Our target is a type II toxin-antitoxin system toxin of the RelE/ParE family, from Brevundimonas.

The target sequence: MSFEIRFSVAARADQQRLLDFIGEKSPNAAEHAYSVLLDAFRQLTEFPLSGRSVGSSRVYVTRFGQGGYVIKYRVYDDVVLVSRIFHSRENWRR

The starting nanobody, numbered sequentially along its chain: QVQLVESGGGLVQVGGSLRLSCVVSGSVSSSYNIGWYRQAPGKRREMVADILSNGVTFYAGSVKGRFTISRDNAKKTSYLQMNNVKPEDTGVYYCRLIGERMYWGQGTQVTVSS

A model of the two together, with the target as the first chain:
């Protein structure tokens, strides 16, 4: 049974920022990065507890090139709420 | 509250063209991503094309150069122009919208005949 997924305003802005950044360097890399994020969202709807618990939130780490993306999310009821998305080299632990 | 209605599916010859439309009804902010997925029999649903709220587009490698996604925000509609279709393009095409929630349409059948 898949969970419903929702995205905060901040998470949607984070996704656009991250894809714009990599897309300025390489449009092909941006397409690959987008694919990685979509696969991560699908994984979280199927396995919502696969991320590591950090306080009241969870963190799901993807791999992409030399780093990856960090998806901060919460699980409640049958919902996965994505609150933030960072690159692994950003200061995301705050 | 948000509904997605696809149209324009049908039978198309190999090498032909087809245009799919997805009309968004209900209350949704303009800050949404919208795109198209497809599912062939026995396969997973796969992304075909996406257009983000800022206008940036993404395509699956298998359709790049042949399909073009667009959107008309005034009409709350997304279009998928499918050119030079191939047999492997056969499947059910689903519209998908991501705003604060993810919404799916009912799907429209595209069948590519030789």
């Amino acid at each position: 049974m898949s969970f419903e997924i929702r995205f905060s305003v901040a998470a949607r802005a984070d996704q656009q920022r991250l894809l714009d950044f990599i897309g300025e360097k390489s449009p092909n890399a941006a397409e690959h990065a987008y694919s990685v994020l979509l696969d991560a969202f699908r994984q979280l709807t199927e396995f919502p507890l696969s991320g590591r618990s950090v306080g009241s939130s969870r963190v799901y780490v993807t791999r992409f090139g030399q780093g990856g993306y960090v998806i901060k999310y919460r699980v409640y009821d049958d919902v996965v709420l994505v609150s933030r998305i960072f690159h692994s080299r950003e200061n995301w632990r705050r | 509250q948000v509904q997605l209605v696809e149209s324009g599916g049908g039978l198309v010859q190999v090498g032909g063209s087809l245009r799919l439309s997805c009309v968004v009804s209900g209350s949704v902010s303009s800050s949404y991503n919208i795109g198209w997925y497809r599912q062939a029999p026995g396969k997973r649903r796969e992304m075909v094309a996406d257009i983000l709220s800022n206008g940036v587009t993404f395509y699956a490698g298998s359709v790049k150069g042949r399909f073009t996604i667009s959107r008309d925000n005034a009409k709350k509609t997304s279009y998928l122009q499918m050119n030079n279709v191939k047999p492997e393009d056969t499947g059910v095409y689903y519209c998908r919208l991501i705003g604060e929630r993810m919404y799916w349409g009912q799907g429209t059948q595209v069948t590519v005949s030789s």

Every structure and binding outcome here is a computational prediction, and none has been measured.

We begin with L52N, in the nanobody's CDR2, where the leucine rests against the target's Y34. This mutant's predicted engagement with the target fades sharply. It has no reliable placement, so we can't read its contacts. Presumably a small polar amide is a poor substitute for a hydrocarbon beside that aromatic ring. The starting design remains our template, the best so far.

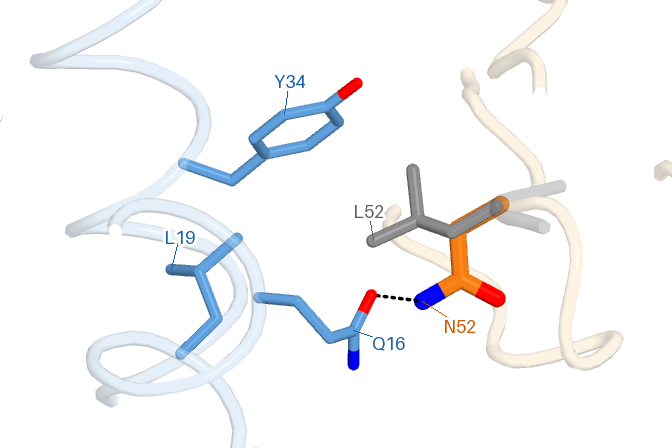
The L52N swap near target Q16, L19 and Y34, with the old side chain gray, the new one orange and target residues blue. In every panel, a dashed line is a polar contact in that particular model; the text follows the consensus of the predictions, so the two can differ.

Next we pair G99I and R101K in CDR3. The glycine's backbone hydrogen-bonds to target R12, while the arginine forms a salt bridge with target E4 and lies along the similarly charged R6. The mutant is expected to lose a great deal of affinity. Both positions keep their contacts, although the binder's L52 leaves target Y34. That hardly explains so large a drop, and we can't assign it to either swap.

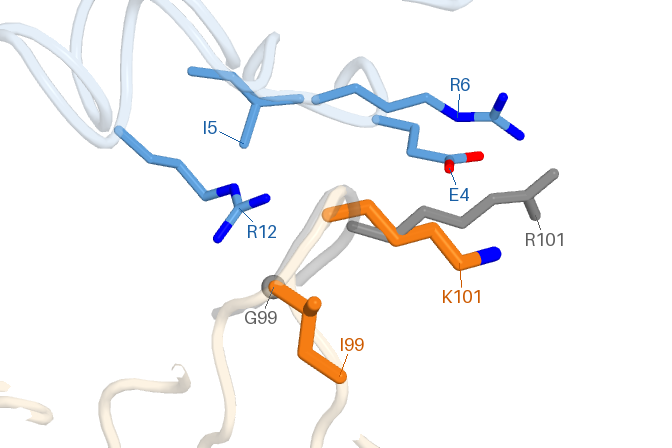
G99I and R101K with target E4, I5, R6 and R12.

Back in CDR2, we try D50T. The aspartate both touches target Y34 and hydrogen-bonds to it. Here's the takeaway: predicted binding deteriorates. Threonine still touches the ring, but the hydrogen bond is gone, and a new one from the binder's N54 to target Q16 doesn't make up for it. A carboxylate probably suits the tyrosine's hydroxyl better.

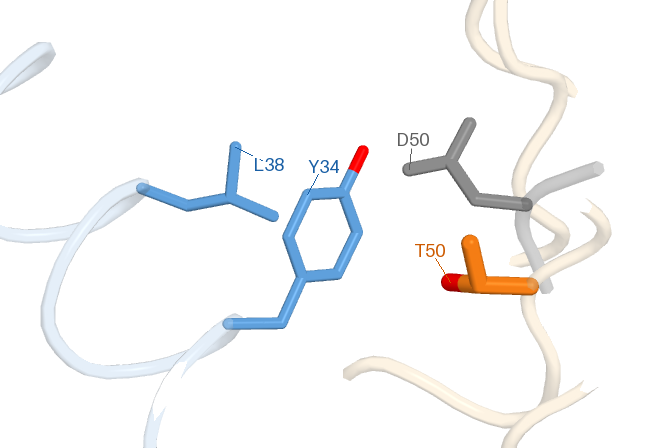
D50T with target Y34 and L38.

Now take N54L, where the asparagine sits against target Q16 and hydrogen-bonds to D20. Engagement with the target likely weakens. Leucine keeps the Q16 contact, and the binder's L52 now reaches that residue too, but a hydrocarbon has no hydrogen bond to offer D20. This patch seems to want a polar partner.

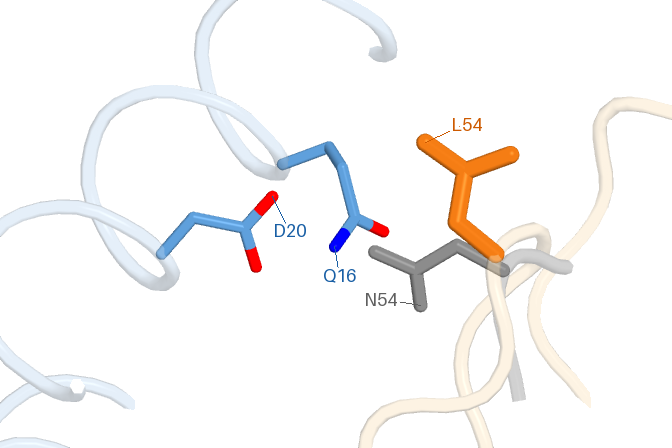
N54L with target Q16 and D20.

With R96Y we go to the base of CDR3, where the arginine only grazes target Y34 and L38. The mutant is predicted to lose affinity. Tyrosine does settle against L38, but the whole nanobody shifts. Its W104 meets target R42, its R45 replaces R44 close to that same positive charge, and its M102 comes off target F7. The rigid ring may fit only by disturbing the surrounding interface.

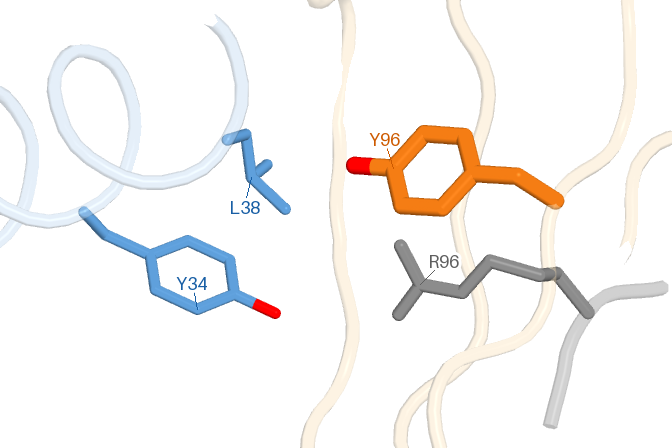
R96Y with target Y34 and L38.

R101Q changes the arginine that pairs with target E4 and lies against R6. The takeaway from the prediction is that binding deteriorates. Glutamine hydrogen-bonds to both residues, stays against R6 and removes the clash of like charges, which sounds attractive. But the salt bridge is lost, and it is apparently worth more than the repulsion costs.

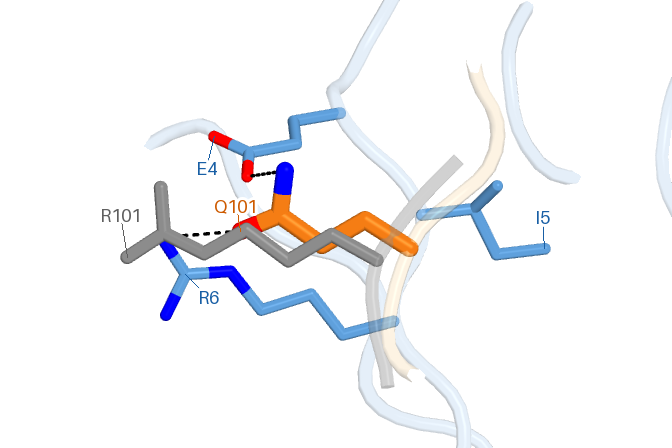
R101Q with target E4, I5 and R6.

Then comes E100D with R101N. The binder's E100 hydrogen-bonds to target F7, backbone to backbone, and R101 has its salt bridge to E4. This mutant's engagement likely fades. Aspartate keeps the backbone bond and adds a salt bridge to target R12, while asparagine stays against R6 and offers E4 only a hydrogen bond. Given the glutamine result, I suspect the missing positive charge, though the pair doesn't isolate it.

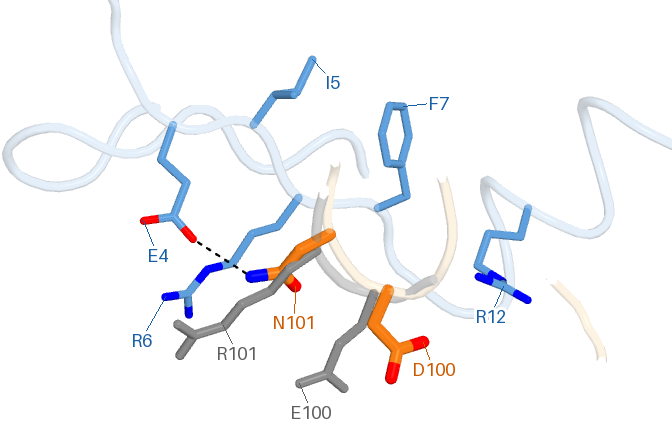
E100D and R101N with target E4, I5, R6, F7 and R12.

Consider F58V, in CDR2. The phenylalanine spreads across target L19, A30, E31 and Y34. We expect this mutant to lose affinity. Valine retains only E31 and Y34, although the binder's L52 picks up L19. A short side chain that branches right beside the backbone probably covers this helical surface poorly.

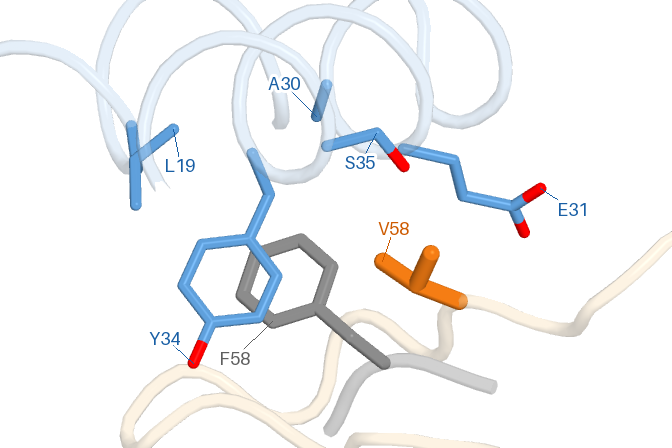
F58V with target L19, A30, E31, Y34 and S35.

Next door, Y59Q replaces a tyrosine that just brushes target E31. The takeaway here is that predicted binding holds steady. Glutamine makes the same glancing contact, so this position seems to contribute little. We leave the template as it is.

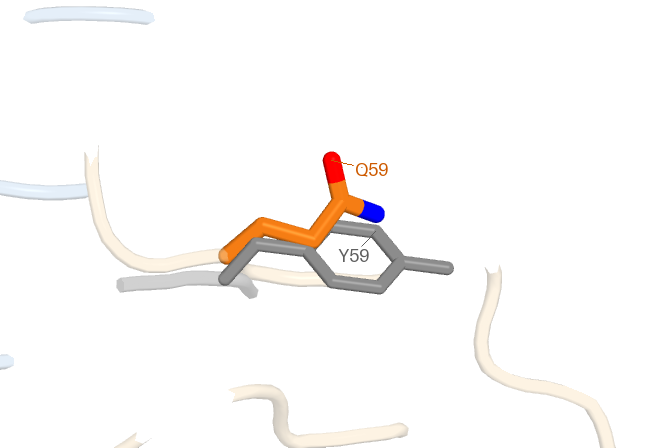
Y59Q, with no target residue close enough to be drawn.

Returning to CDR3, we have E100Y, at the glutamate whose backbone pairs with target F7. Predicted engagement falls off steeply, and the mutant can't be placed with confidence. You might think a backbone contact would accept any side chain. Perhaps a bulky ring distorts the loop, or an acid is preferred near target R12, but we have no dependable contacts to judge by.

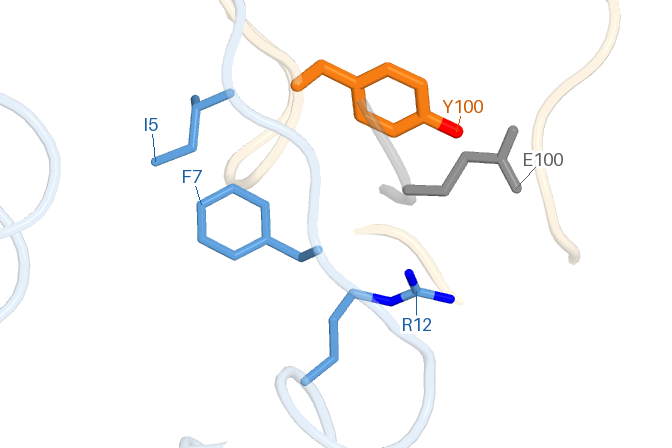
E100Y laid onto the template's pose, with target I5, F7 and R12.

Now we combine D50E and Y59F. The aspartate hydrogen-bonds to target Y34 and leans on it, while the tyrosine skims E31. The mutant is expected to lose much of its affinity, and its position on the target is uncertain. Since position 59 tolerated glutamine, my suspicion falls on the glutamate, which has the same charge as aspartate but may overshoot Y34. Neither swap is tested alone.

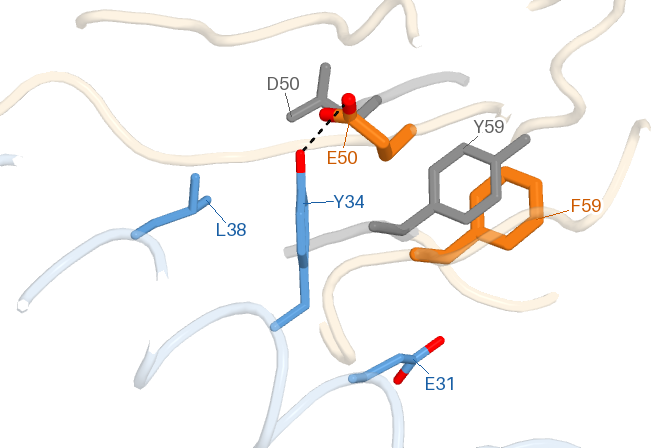
D50E and Y59F with target E31, Y34 and L38.

Another pairing is F58I with R96D. The phenylalanine covers target L19, A30, E31 and Y34, and the arginine lightly touches Y34 and L38. The takeaway is that predicted binding deteriorates badly. No trustworthy arrangement emerges. Isoleucine branches beside the backbone as valine does, and aspartate reverses a charge near the binder's own D50, so either could be responsible.

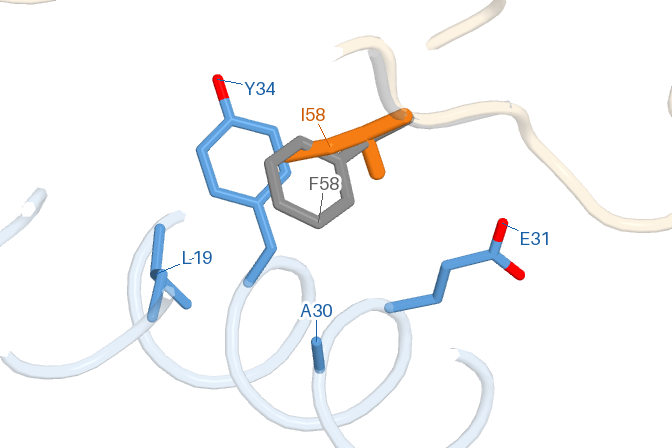
F58I laid onto the template's pose, with target L19, A30, E31 and Y34.

G99F revisits the glycine whose backbone hydrogen-bonds to target R12. This mutant's engagement with the target likely intensifies. The hydrogen bond gives way to a phenylalanine lying against R12. A flat aromatic ring is a good partner for arginine's long chain and charged tip, and isoleucine made no such contact when we saw it here. G99F goes into the template.

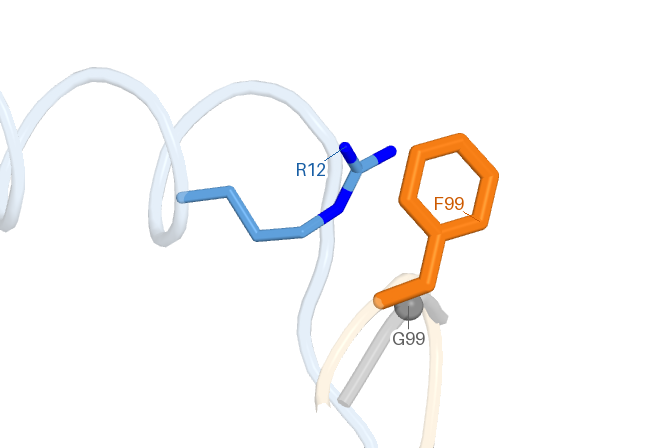
G99F with target R12.

On that template we try D50F with Y59R, replacing the hydrogen-bond partner of target Y34 and the tyrosine at the fringe of E31. The prediction is a large loss of affinity. The nanobody adopts a different pose, with F50 against target L19 and R59 making no lasting contact. The ring may not fit where the aspartate sat, though the arginine could share the blame.

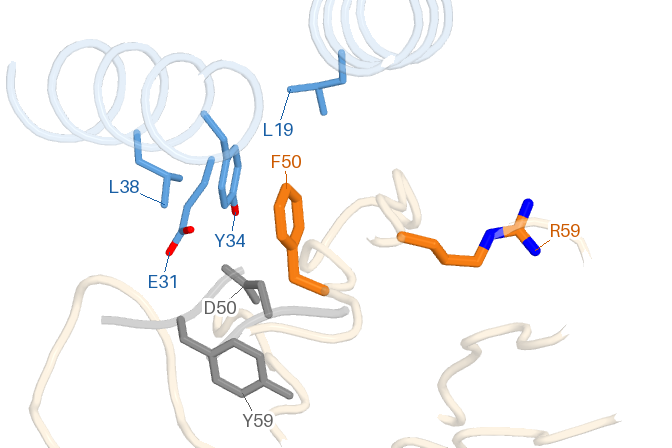
D50F and Y59R with target L19, E31, Y34 and L38.

What about L52F, at the leucine resting on target Y34? Here's the takeaway: modelled binding holds steady. Phenylalanine keeps Y34 and extends to target Q16 and L19. Elsewhere, the binder's M47 and R96 engage Y34, and its K64 lies against target E31. So extra contacts need not mean stronger predicted binding. Leucine seems to supply enough hydrophobic surface already, and we keep it.

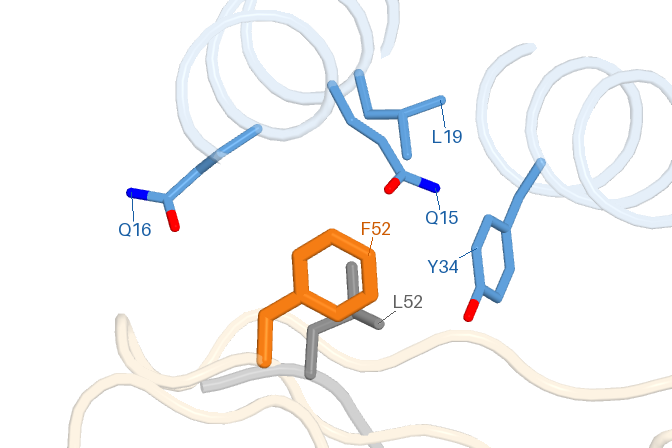
L52F with target Q15, Q16, L19 and Y34.

Next, F58L comes with E100D. In this template the phenylalanine touches target A30, E31 and Y34, and the glutamate's backbone pairs with F7. Engagement likely strengthens. Leucine sits against E31, Y34 and S35, and the binder's V56 now meets target A30 and E31. Aspartate preserves the backbone bond, while the binder's M102 slips off F7. Leucine, which branches further out than valine, may let CDR2 settle more snugly, but we can't divide the credit. Both swaps carry forward.

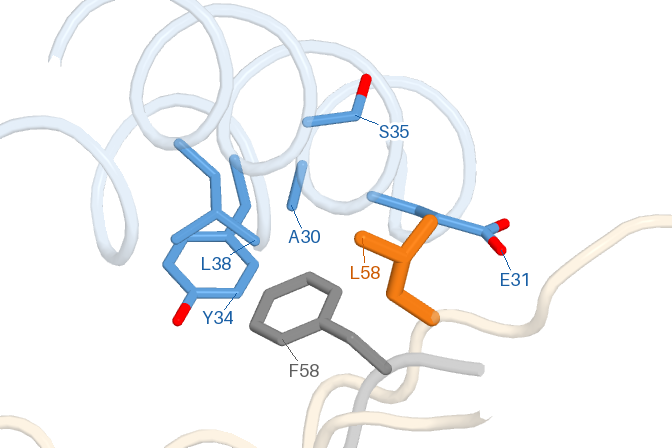
F58L with target A30, E31, Y34, S35 and L38.

With those in place we repeat L52F, the leucine still resting on target Y34. The mutant is expected to keep about the template's affinity. The ring now touches target Q15, Q16, L19 and Y34. The binder's D50 also reaches target L38, its V56 reaches Y34, and its S53 hydrogen-bonds to Q16. Again the added contacts bring no clear benefit, so leucine stays.

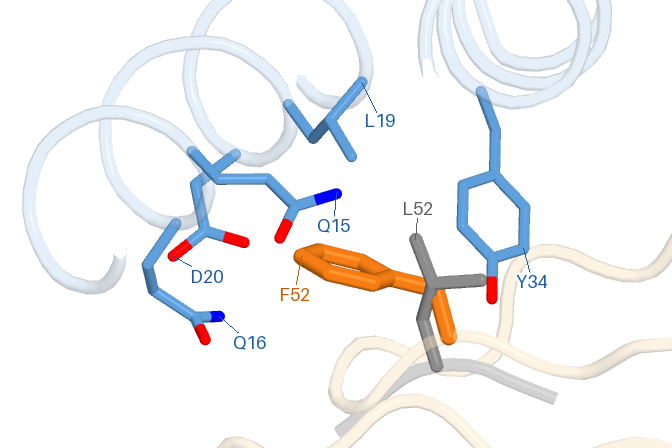
L52F with target Q15, Q16, L19, D20 and Y34.

In CDR3, I98M replaces an isoleucine that leans on target F7. The takeaway is that predicted binding improves. Methionine keeps F7 and also reaches target Y34 and F41. The binder's M102 regains F7, and N33 in CDR1 hydrogen-bonds to target Q15. A longer, flexible side chain can probably slip among these aromatic rings where isoleucine falls short. I98M joins the template.

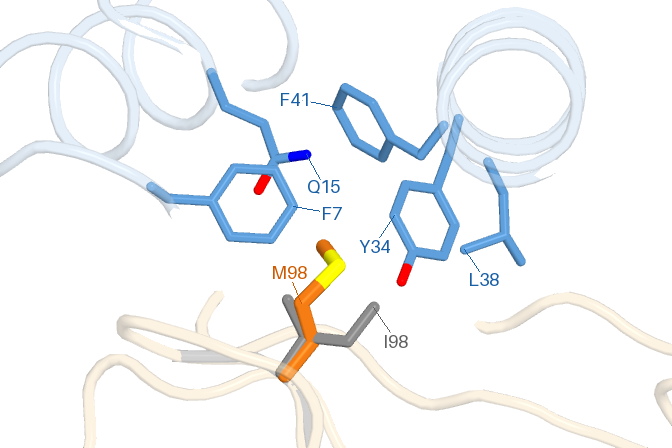
I98M with target F7, Q15, Y34, L38 and F41.

Now L58Y, where the leucine touches target E31, Y34 and S35. This mutant's engagement likely remains steady. Tyrosine trades S35 for A30, while the binder's V56 loses A30, its M98 loses target F41 and its N33 loses the bond to Q15. The ring's broader surface may offset those losses, and the template keeps its leucine.

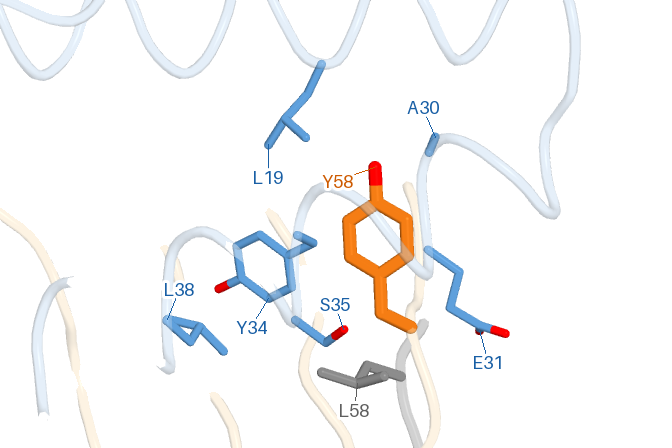
L58Y with target L19, A30, E31, Y34, S35 and L38.

Our best design therefore carries F58L, I98M, G99F and E100D. It is predicted to bind far better than the start, with a confidently modelled interface.

Here is its sequence: QVQLVESGGGLVQVGGSLRLSCVVSGSVSSSYNIGWYRQAPGKRREMVADILSNGVTLYAGSVKGRFTISRDNAKKTSYLQMNNVKPEDTGVYYCRLMFDRMYWGQGTQVTVSS

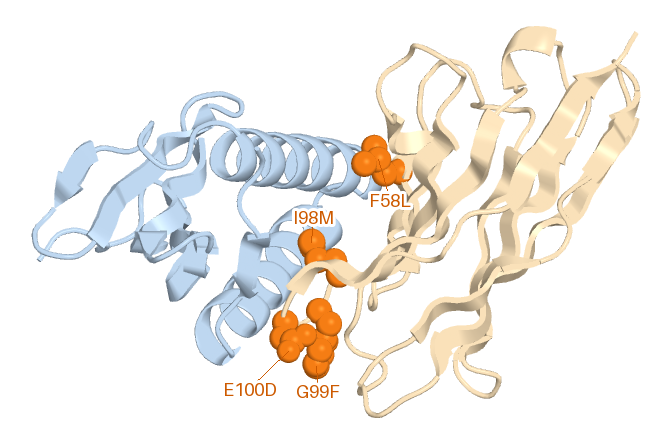
The whole final complex, with the target pale blue, the binder pale orange and the side chains that differ from the start as orange spheres.

So what does this target want? The predictions favor a binder that surrounds target Y34 with CDR2 and runs CDR3 along the strand from E4 to F7. In CDR2, they favor aspartate at 50 to hydrogen-bond with Y34, leucine or phenylalanine at 52, and a polar asparagine at 54 for target D20. Position 58 does well with leucine or an aromatic ring over target E31 and Y34.

In CDR3, they favor a flexible methionine at 98 among the target's aromatic rings, phenylalanine at 99 against R12, and an acidic residue at 100 with its backbone bonded to F7. Arginine at 101 pairs with target E4, despite the nearby R6. The best design also uses V56 against target A30 and E31, M102 against I5 and F7, N33 against Q15, and framework salt bridges from K64 to E31 and from R44 to E46, though no swap tests these.

The predictions argue against asparagine at binder position 52, leucine at 54, valine at 58, tyrosine at 96 or 100, and a neutral amide at 101. Every mutant that replaces D50 also fares worse. And they give us no reason to chase contacts for their own sake, since a larger side chain can touch more of this target with no predicted gain in binding.